Mutating a nanobody against an Actinokineospora anti-sigma factor antagonist

Target, the antagonist: MPGAGIDVSSEETSSHLIARFAGELDLATAPVARAALDDAVRAVGGRHLVVDLTGLTFLGSPGLGLLVNAWGRCAGGGAPFTVVAPPGGAPHRVLEVTGLIGSITVVEGVWEVVGSEAIDPPGQ

Starting binder, a nanobody: QVQLQESGGGLVQAGGSLRLSCAASGSISSIDIMTWYRQAPGKQREWVATMLSNGKTPYASSVEGRFTLSRDNAKNTVYLQMNSLKPEDTAVYYCNLFQGDDEYWGQGTQVTVSS

Structure prediction before any mutation:
Amino acid sequence: MPGAGIDVSSEETSSHLIARFAGELDLATAPVARAALDDAVRAVGGRHLVVDLTGLTFLGSPGLGLLVNAWGRCAGGGAPFTVVAPPGGAPHRVLEVTGLIGSITVVEGVWEVVGSEAIDPPGQ
Amino acid sequence: QVQLQESGGGLVQAGGSLRLSCAASGSISSIDIMTWYRQAPGKQREWVATMLSNGKTPYASSVEGRFTLSRDNAKNTVYLQMNSLKPEDTAVYYCNLFQGDDEYWGQGTQVTVSS
């Protein structure tokens, strides 16, 4: 979704839905991220929702609330929920200082969820 | 429209207990996700606990074992029972509700724990 200082994209397989966010997730861009996350939660259908924040340079409080909401909705629908946030990145630091990293599953890269097997063409 | 009202804050000595309430009123169709946050002066807002839509109640590691969420569906109220309070628990506690995509915040209630 263009024009808001955040880029969103998604990728689906039979077992995963990957929602990717790049740029800044703040008050101004939260509506775009909210719509993308809502679409992802509605589409995931019990598959593993992976929220990939690798490309984010900023994660503000509005974005944190959206993550908590998506997490809670996935729990209700029986969908596993994982956030990708590499150490040293801004989202990882926010998840640490706010205390969520011990409760939301957070991994360093998409490979930890979908595997690093030869079936994944871009990672090899 | 949903309105959230926090109550139950106050001054308590270390080791004591308080029970916070977050009462939801207005156009409530369901309570999906209820979260407690807290913010001490000069610090970033901190996640405390969430009641997930499947009924599970994860807690921040700093409060686990001391704080307990519970719910009274008849009153549309979520409670945060806070035991074994420490001075570092001093903060304004905020209740947050998502109902679908709609987010609501209470005004906060002050908890002060003296040593």
């Amino acid at each position: 979704m263009p024009g808001a200082g955040i880029d969103v994209s998604s990728e689906e397989t039979s077992s995963h839905l990957i929602a990717r966010f790049a740029g800044e997730l703040d008050l101004a861009t939260a509506p775009v991220a909210r719509a993308a996350l809502d679409d992802a939660v509605r589409a995931v259908g019990g598959r593993h929702l992976v929220v990939d924040l690798t490309g984010l340079t900023f994660l503000g409080s509005p974005g944190l609330g959206l993550l908590v909401n998506a997490w809670g909705r996935c729990a209700g629908g029986g969908a596993p929920f994982t956030v990708v946030a590499p150490p040293g990145g801004a989202p990882h630091r926010v998840l640490e200082v706010t205390g969520l990293i011990g409760s939301i599953t957070v991994v360093e890269g998409v490979w930890e969820v979908v595997g690093s097997e030869a079936i994944d063409p871009p990672g090899q | 429209q949903v309105q959230l009202q926090e109550s139950g804050g106050g001054l308590v000595q270390a080791g004591g207990s308080l029970r916070l309430s977050c009462a939801a009123s207005g156009s409530i169709s369901s309570i999906d996700i209820m979260t407690w946050y807290r913010q001490a002066p000069g610090k970033q807002r901190e996640w405390v606990a969430t009641m997930l839509s499947n009924g599970k109640t994860p807690y921040a590691s700093s409060v686990e074992g001391r704080f307990t969420l519970s719910r009274d569906n008849a009153k549309n109220t979520v409670y945060l029972q806070m035991n074994s309070l420490k001075p570092e628990d001093t903060a304004v506690y905020y209740c947050n509700l998502f109902q679908g995509d709609d987010e609501y915040w209470g005004q906060g209630t002050q908890v002060t724990v003296s040593s």

The site is largely helical, including the target's R34, D38 and a stretch from G65 to G76, with G99, L100 and S103 in loops. Numbering runs sequentially along each chain, not by an antibody scheme. All structures, and all verdicts on whether binding rises, falls or holds, are computed rather than measured. Each round mutates the reference, the best design so far.

Q: Round 1. The binder's N54, in CDR2, rests against target A75. After N54D, is binding predicted to be tighter or weaker?

A: Weaker, it seems. No reliable pose emerges, so the cause is uncertain, though a charge may be unwelcome beside alanine.

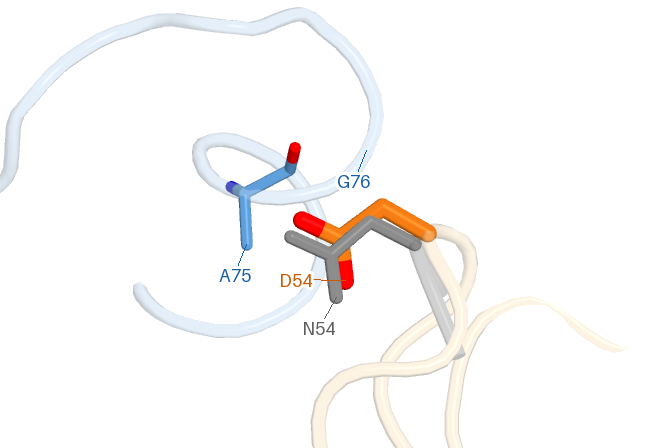
N54D near target A75 and G76, with the old side chain gray, the new one orange and target residues blue. Throughout, dashed lines are the polar contacts of just the one model drawn; a bond that most other predictions lack is treated as absent in the text.

Q: Round 2. The binder's I33, in CDR1, lies against target G72. Would I33V make the binder better?

A: Probably, yes, by a large predicted margin. V33 touches target N69 as well as G72. Binder S53 trades a hydrogen bond to G76 for a backbone-to-backbone one with G72, binder G100 bonds to N69, and binder D101 settles against R34. The shorter side chain may let the loops seat more closely. I33V enters the reference.

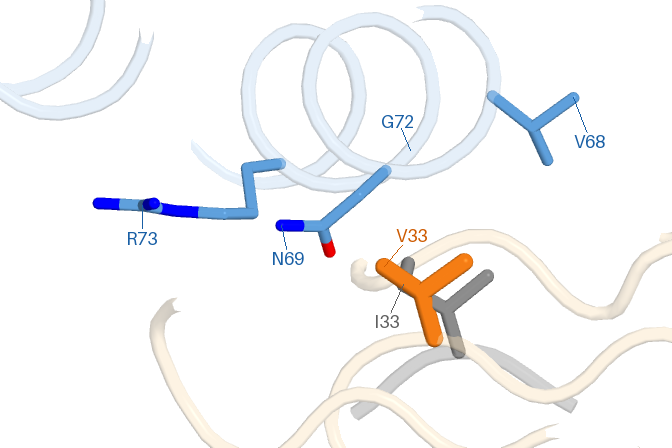
I33V with target V68, N69, G72 and R73.

Q: Round 3. Binder S53 (CDR2) hydrogen-bonds to target G72 through both backbone and side chain, and the backbone of G100 (CDR3) bonds to target N69. Would S53R+G100M hurt binding?

A: Yes, it's predicted to hurt. R53 keeps only the backbone bond and leans on target R73 and G76, while M100 finds no lasting contact. Binder F98 leaves target G65 and L66. Either mutation could be responsible.

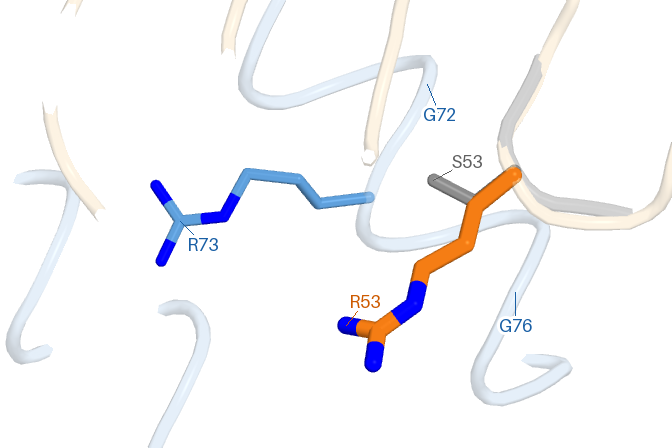
S53R with target G72, R73 and G76.

Q: Round 4. The binder's F98, in CDR3, covers target G65, L66 and N69. After F98W, is the modelled grip tighter or looser?

A: Tighter, it seems. W98 touches the same residues, and its broader ring probably covers them more fully, especially where glycine leaves the helix exposed. F98W joins I33V in the reference.

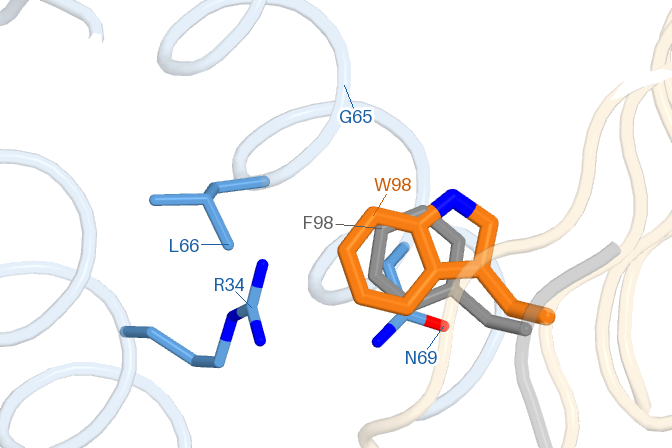
F98W with target R34, G65, L66 and N69.

Q: Round 5. Binder G100 offers target N69 a backbone hydrogen bond. Would G100L improve the design?

A: Probably not; the prediction is worse. L100 of the binder only grazes target N69 and R73, apparently too little to repay the lost bond.

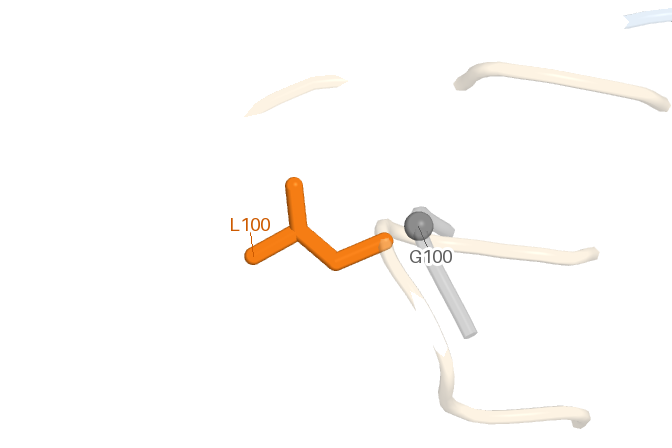
G100L, with no target residue near enough to draw.

Q: Round 6. Would G100Y, replacing that same partner of target N69, weaken binding?

A: No, the model suggests no real effect. Y100 also loses the bond and merely brushes N69 and R73. A new backbone bond from binder Y59 to target S103 may compensate, but the contacts don't clearly explain why tyrosine fares better than leucine. G100 stays.

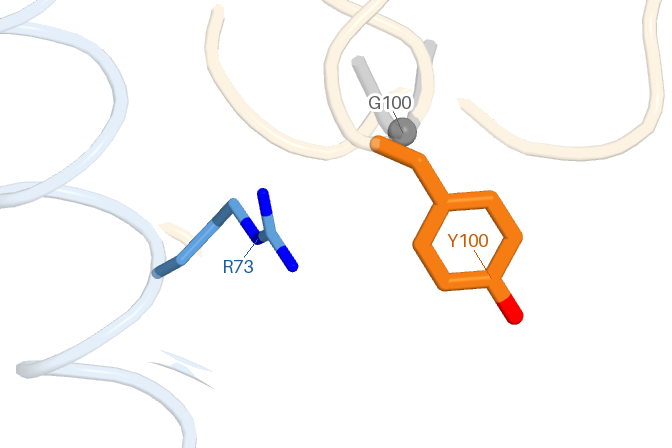
G100Y with target R73.

Q: Round 7. Binder S53 bonds to target G72, while D101 (CDR3) touches target R34 and the like-charged D38. After S53P+D101N, is predicted binding stronger or weaker?

A: Apparently neither. P53 rests on G72 and G76 without hydrogen bonds. N101 keeps its neighbours, sheds the charge and gains a backbone bond to R34. A loss and a gain may be cancelling, and neither mutation is kept.

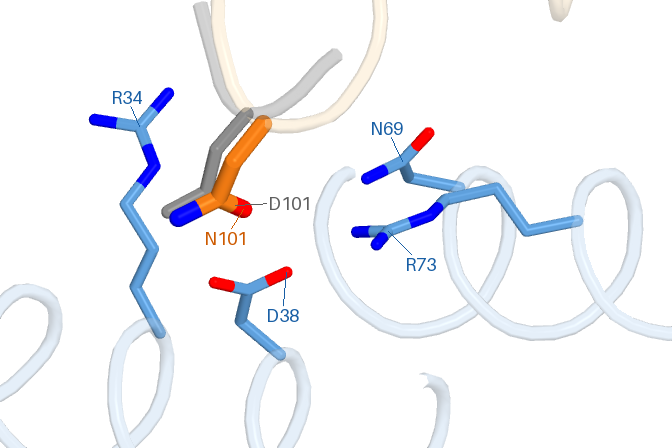
D101N with target R34, D38, N69 and R73.

Q: Round 8. Binder S53 bonds to target G72, and W98 covers target G65, L66 and N69. Would S53H+W98E make a better binder?

A: Probably not; it is predicted to be far worse, with no trustworthy pose. Putting a charge where a large ring sat is a plausible cause, but histidine's share is unknown.

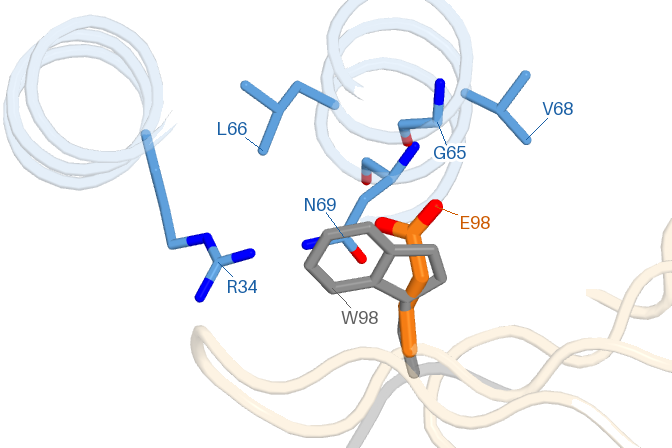
W98E overlaid on the reference pose, with target R34, G65, L66, V68 and N69.

Q: Round 9. In this reference, binder N54 touches target A75 and hydrogen-bonds to its backbone. Would N54V hurt?

A: Yes, it's predicted to hurt badly. V54 touches A75 but cannot make that bond. The pose shifts, and the binder's framework W47 loses target W71, S103 and its backbone bond with T98. Asparagine may help keep the whole binder aligned.

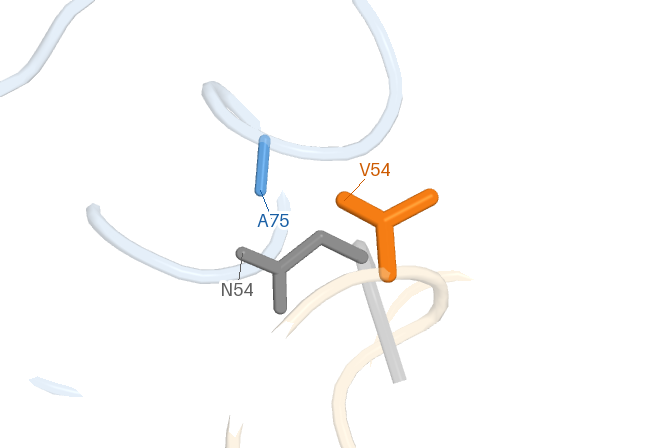
N54V with target A75, the reference overlaid on the variant's pose.

Q: Round 10. Binder S53 has its hydrogen bonds to target G72. After S53P alone, does computed binding rise or fall?

A: It seems to fall steeply. Proline, lacking both a hydroxyl and a backbone NH, simply rests on G72. The binder moves, and W47 loses the same contacts as in round 9. This suggests that D101N offset the proline in round 7.

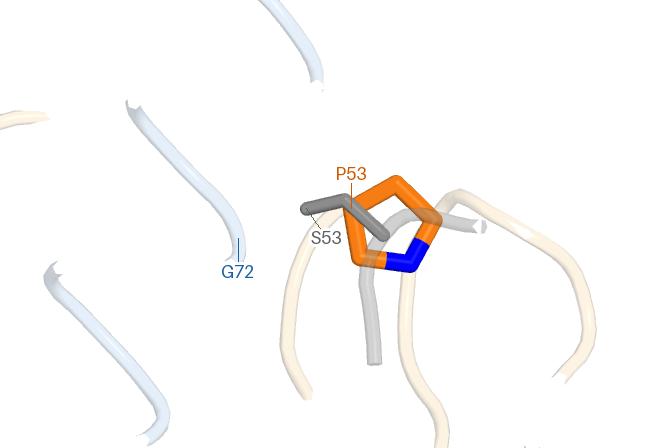
S53P with target G72, the reference overlaid on the variant's pose.

Q: Round 11. Binder G100 bonds through its backbone to target N69. Would G100D be an improvement?

A: Probably not; the prediction is far worse. D100 makes no stable contact. Binder D101 forms a salt bridge with target R73 but leaves R34 and D38, and W98 leaves G65. Adjacent negative charges may rearrange CDR3.

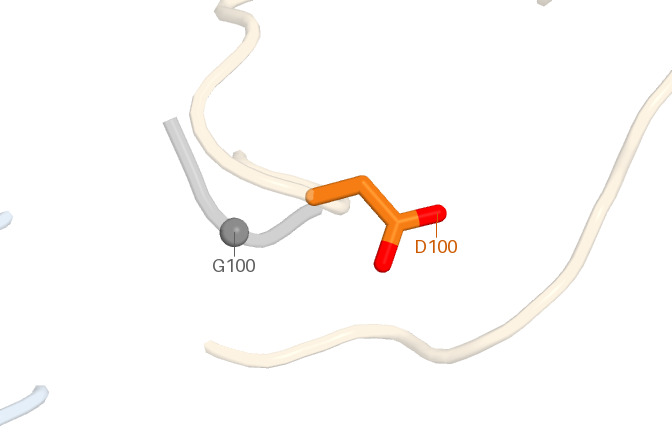
G100D, with no target residue near enough to draw.

Q: Round 12. Binder N54 touches and bonds to target A75. Would N54Y harm binding?

A: Yes, the predicted harm is large. Y54 touches A75 without the bond, the pose shifts, and binder W47 again parts from target W71, T98 and S103. A bulky ring appears to be no substitute for the small amide.

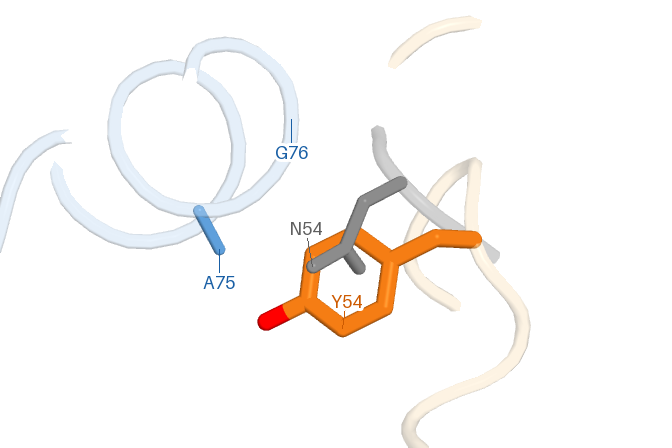
N54Y with target A75 and G76.

Q: Round 13. Binder Y59 (CDR2) grazes target S103, and D101 sits against target R34 and D38. After Y59R+D101N, is binding expected to be tighter or weaker?

A: Tighter, it seems. R59 still only grazes S103. N101 adds a backbone bond to R34, which binder W98 now touches too. Relieving repulsion from D38 is a plausible reason, although neither mutation is tested alone. Both enter the reference.

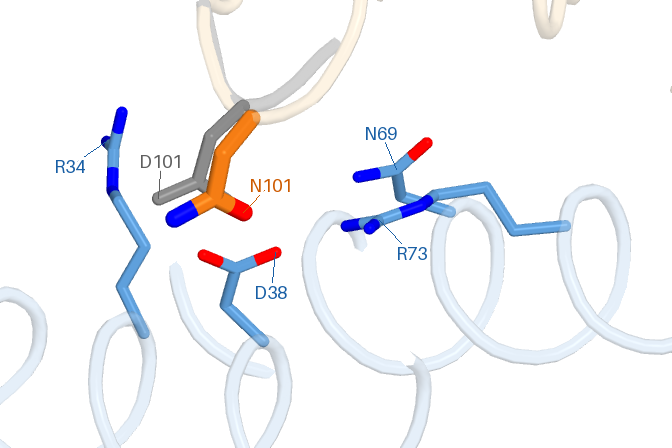
D101N with target R34, D38, N69 and R73.

Q: Round 14. Binder R59 has only a faint contact with target S103. Would R59P make the binder better?

A: Probably not; predicted binding looks unchanged. P59 is just as peripheral, though binder W47 loses target G99. Arginine seems inessential here, which points tentatively to D101N in round 13. R59 stays.

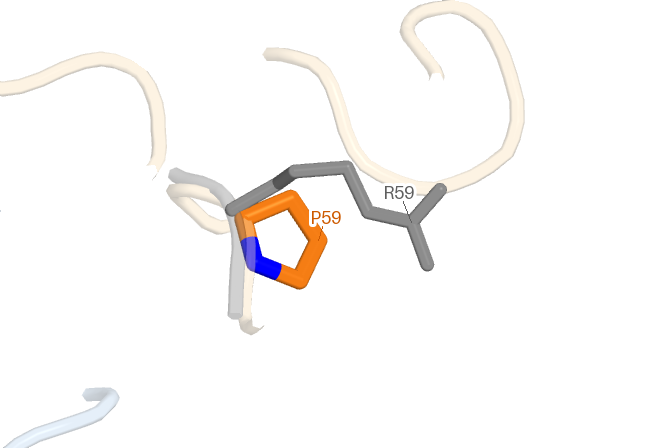
R59P, with no target residue near enough to draw.

Q: Round 15. Binder L52, in CDR2, spans target W71, G72 and A75. Would L52V hurt?

A: Yes, severely, by prediction. V52 no longer reaches A75, binder S53 loses its backbone-to-backbone bond with G72, and W47 loses target G99. Leucine's length probably both fills this patch and positions its neighbour.

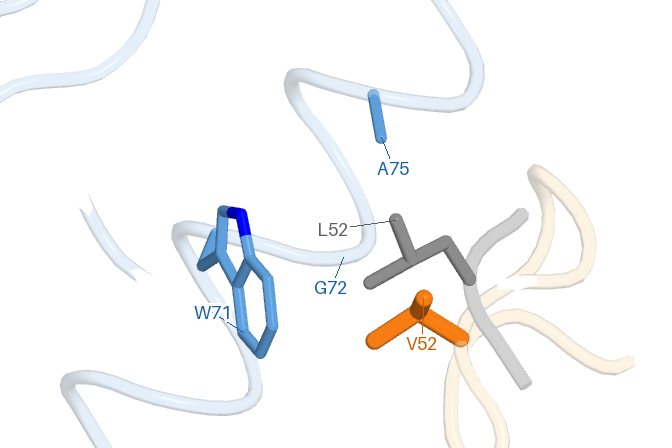
L52V with target W71, G72 and A75.

Q: Round 16. Binder S53 bonds to target G72 through backbone and hydroxyl. After S53T, is modelled binding stronger or weaker?

A: Apparently neither. T53 keeps those bonds, presumably because it keeps a hydroxyl. It adds a bond to target G76 and packing against G72, while binder W98 loses R34. S53 stays.

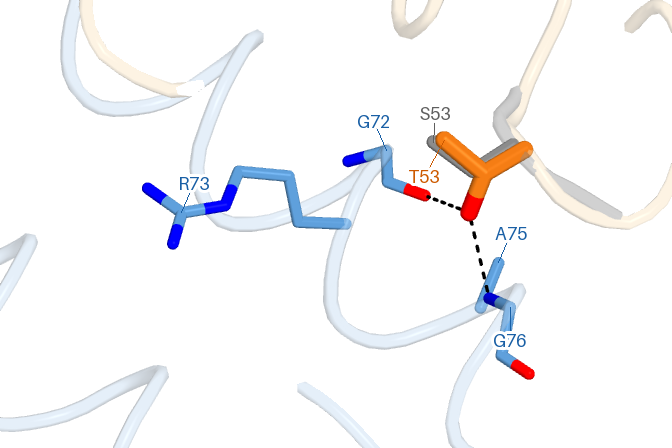
S53T with target G72, R73, A75 and G76.

Q: Round 17. Binder T50 (CDR2) lightly touches target V68 and W71, and L52 spans W71, G72 and A75. Would T50R+L52M improve the binder?

A: Probably not; it is predicted to be far worse, and no dependable pose is found. A long, charged arginine may not fit this nonpolar patch, but methionine could contribute too.

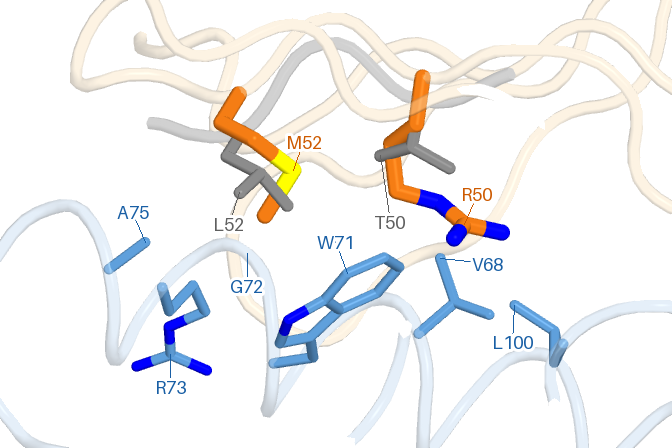
T50R+L52M overlaid on the reference pose, with target V68, W71, G72, A75 and L100 among those drawn.

Q: Round 18. In the present reference, binder N54 rests against target A75. Would N54D hurt in this setting?

A: Yes, it's predicted to hurt greatly. D54 holds no lasting contact, the pose shifts, and binder W47 loses target W71, T98 and G99. This reference shows no N54 hydrogen bond to lose, so that bond cannot fully explain the preference for asparagine; size and neutrality may matter too.

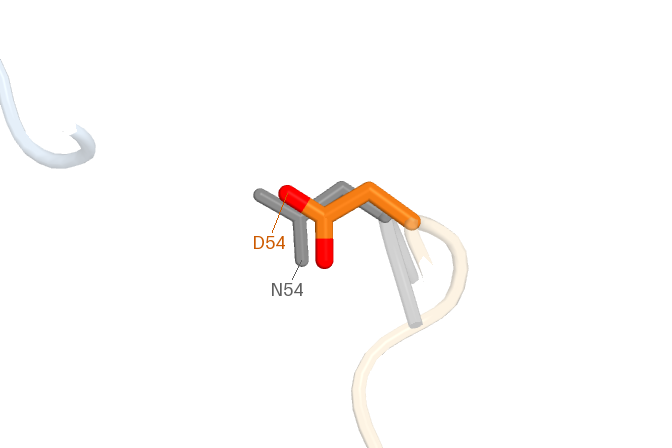
N54D, the reference overlaid on the variant's pose, with no target residue near enough to draw.

The best design is that of round 13, I33V+Y59R+F98W+D101N. It is predicted to bind far better than the start, with a confidently modelled interface.

Final binder: QVQLQESGGGLVQAGGSLRLSCAASGSISSIDVMTWYRQAPGKQREWVATMLSNGKTPRASSVEGRFTLSRDNAKNTVYLQMNSLKPEDTAVYYCNLWQGNDEYWGQGTQVTVSS

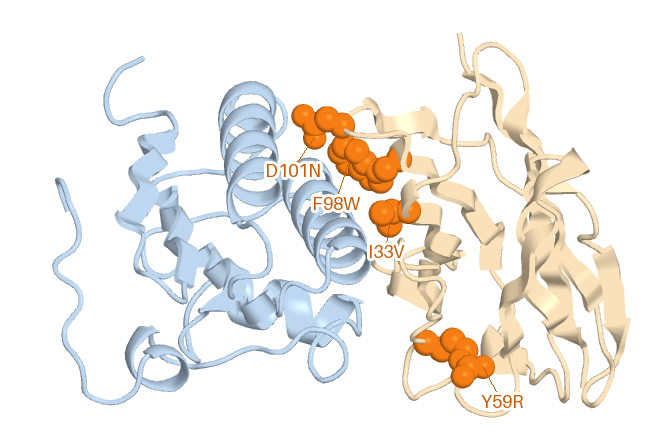
The whole final complex, with the target pale blue, the binder pale orange and the mutated side chains as orange spheres.

What does this target want? The predictions favor nonpolar side chains fitted to its exposed helix: a compact valine at binder position 33 against target N69 and G72, leucine at 52 across W71, G72 and A75, and tryptophan at 98 over G65, L66 and N69. Binder W47, never mutated, appears to anchor the other side at target W71 and T98 through S103, with P58 also on W71 and Q44 on V97.

Among the binder's polar and loop positions, the predictions favor serine or threonine at 53 to bond with the target's backbone, asparagine at 54 and, more tentatively, neutral asparagine at 101 beside target D38. Glycine suits 100, where tyrosine is tolerated, and 59 seems permissive. They argue against shortening L52, placing aspartate or leucine at 100, introducing proline alone at 53, or replacing N54 with an acidic, branched or aromatic residue. Charges at 50 and 98 are also suspect, though each is tried only alongside another mutation.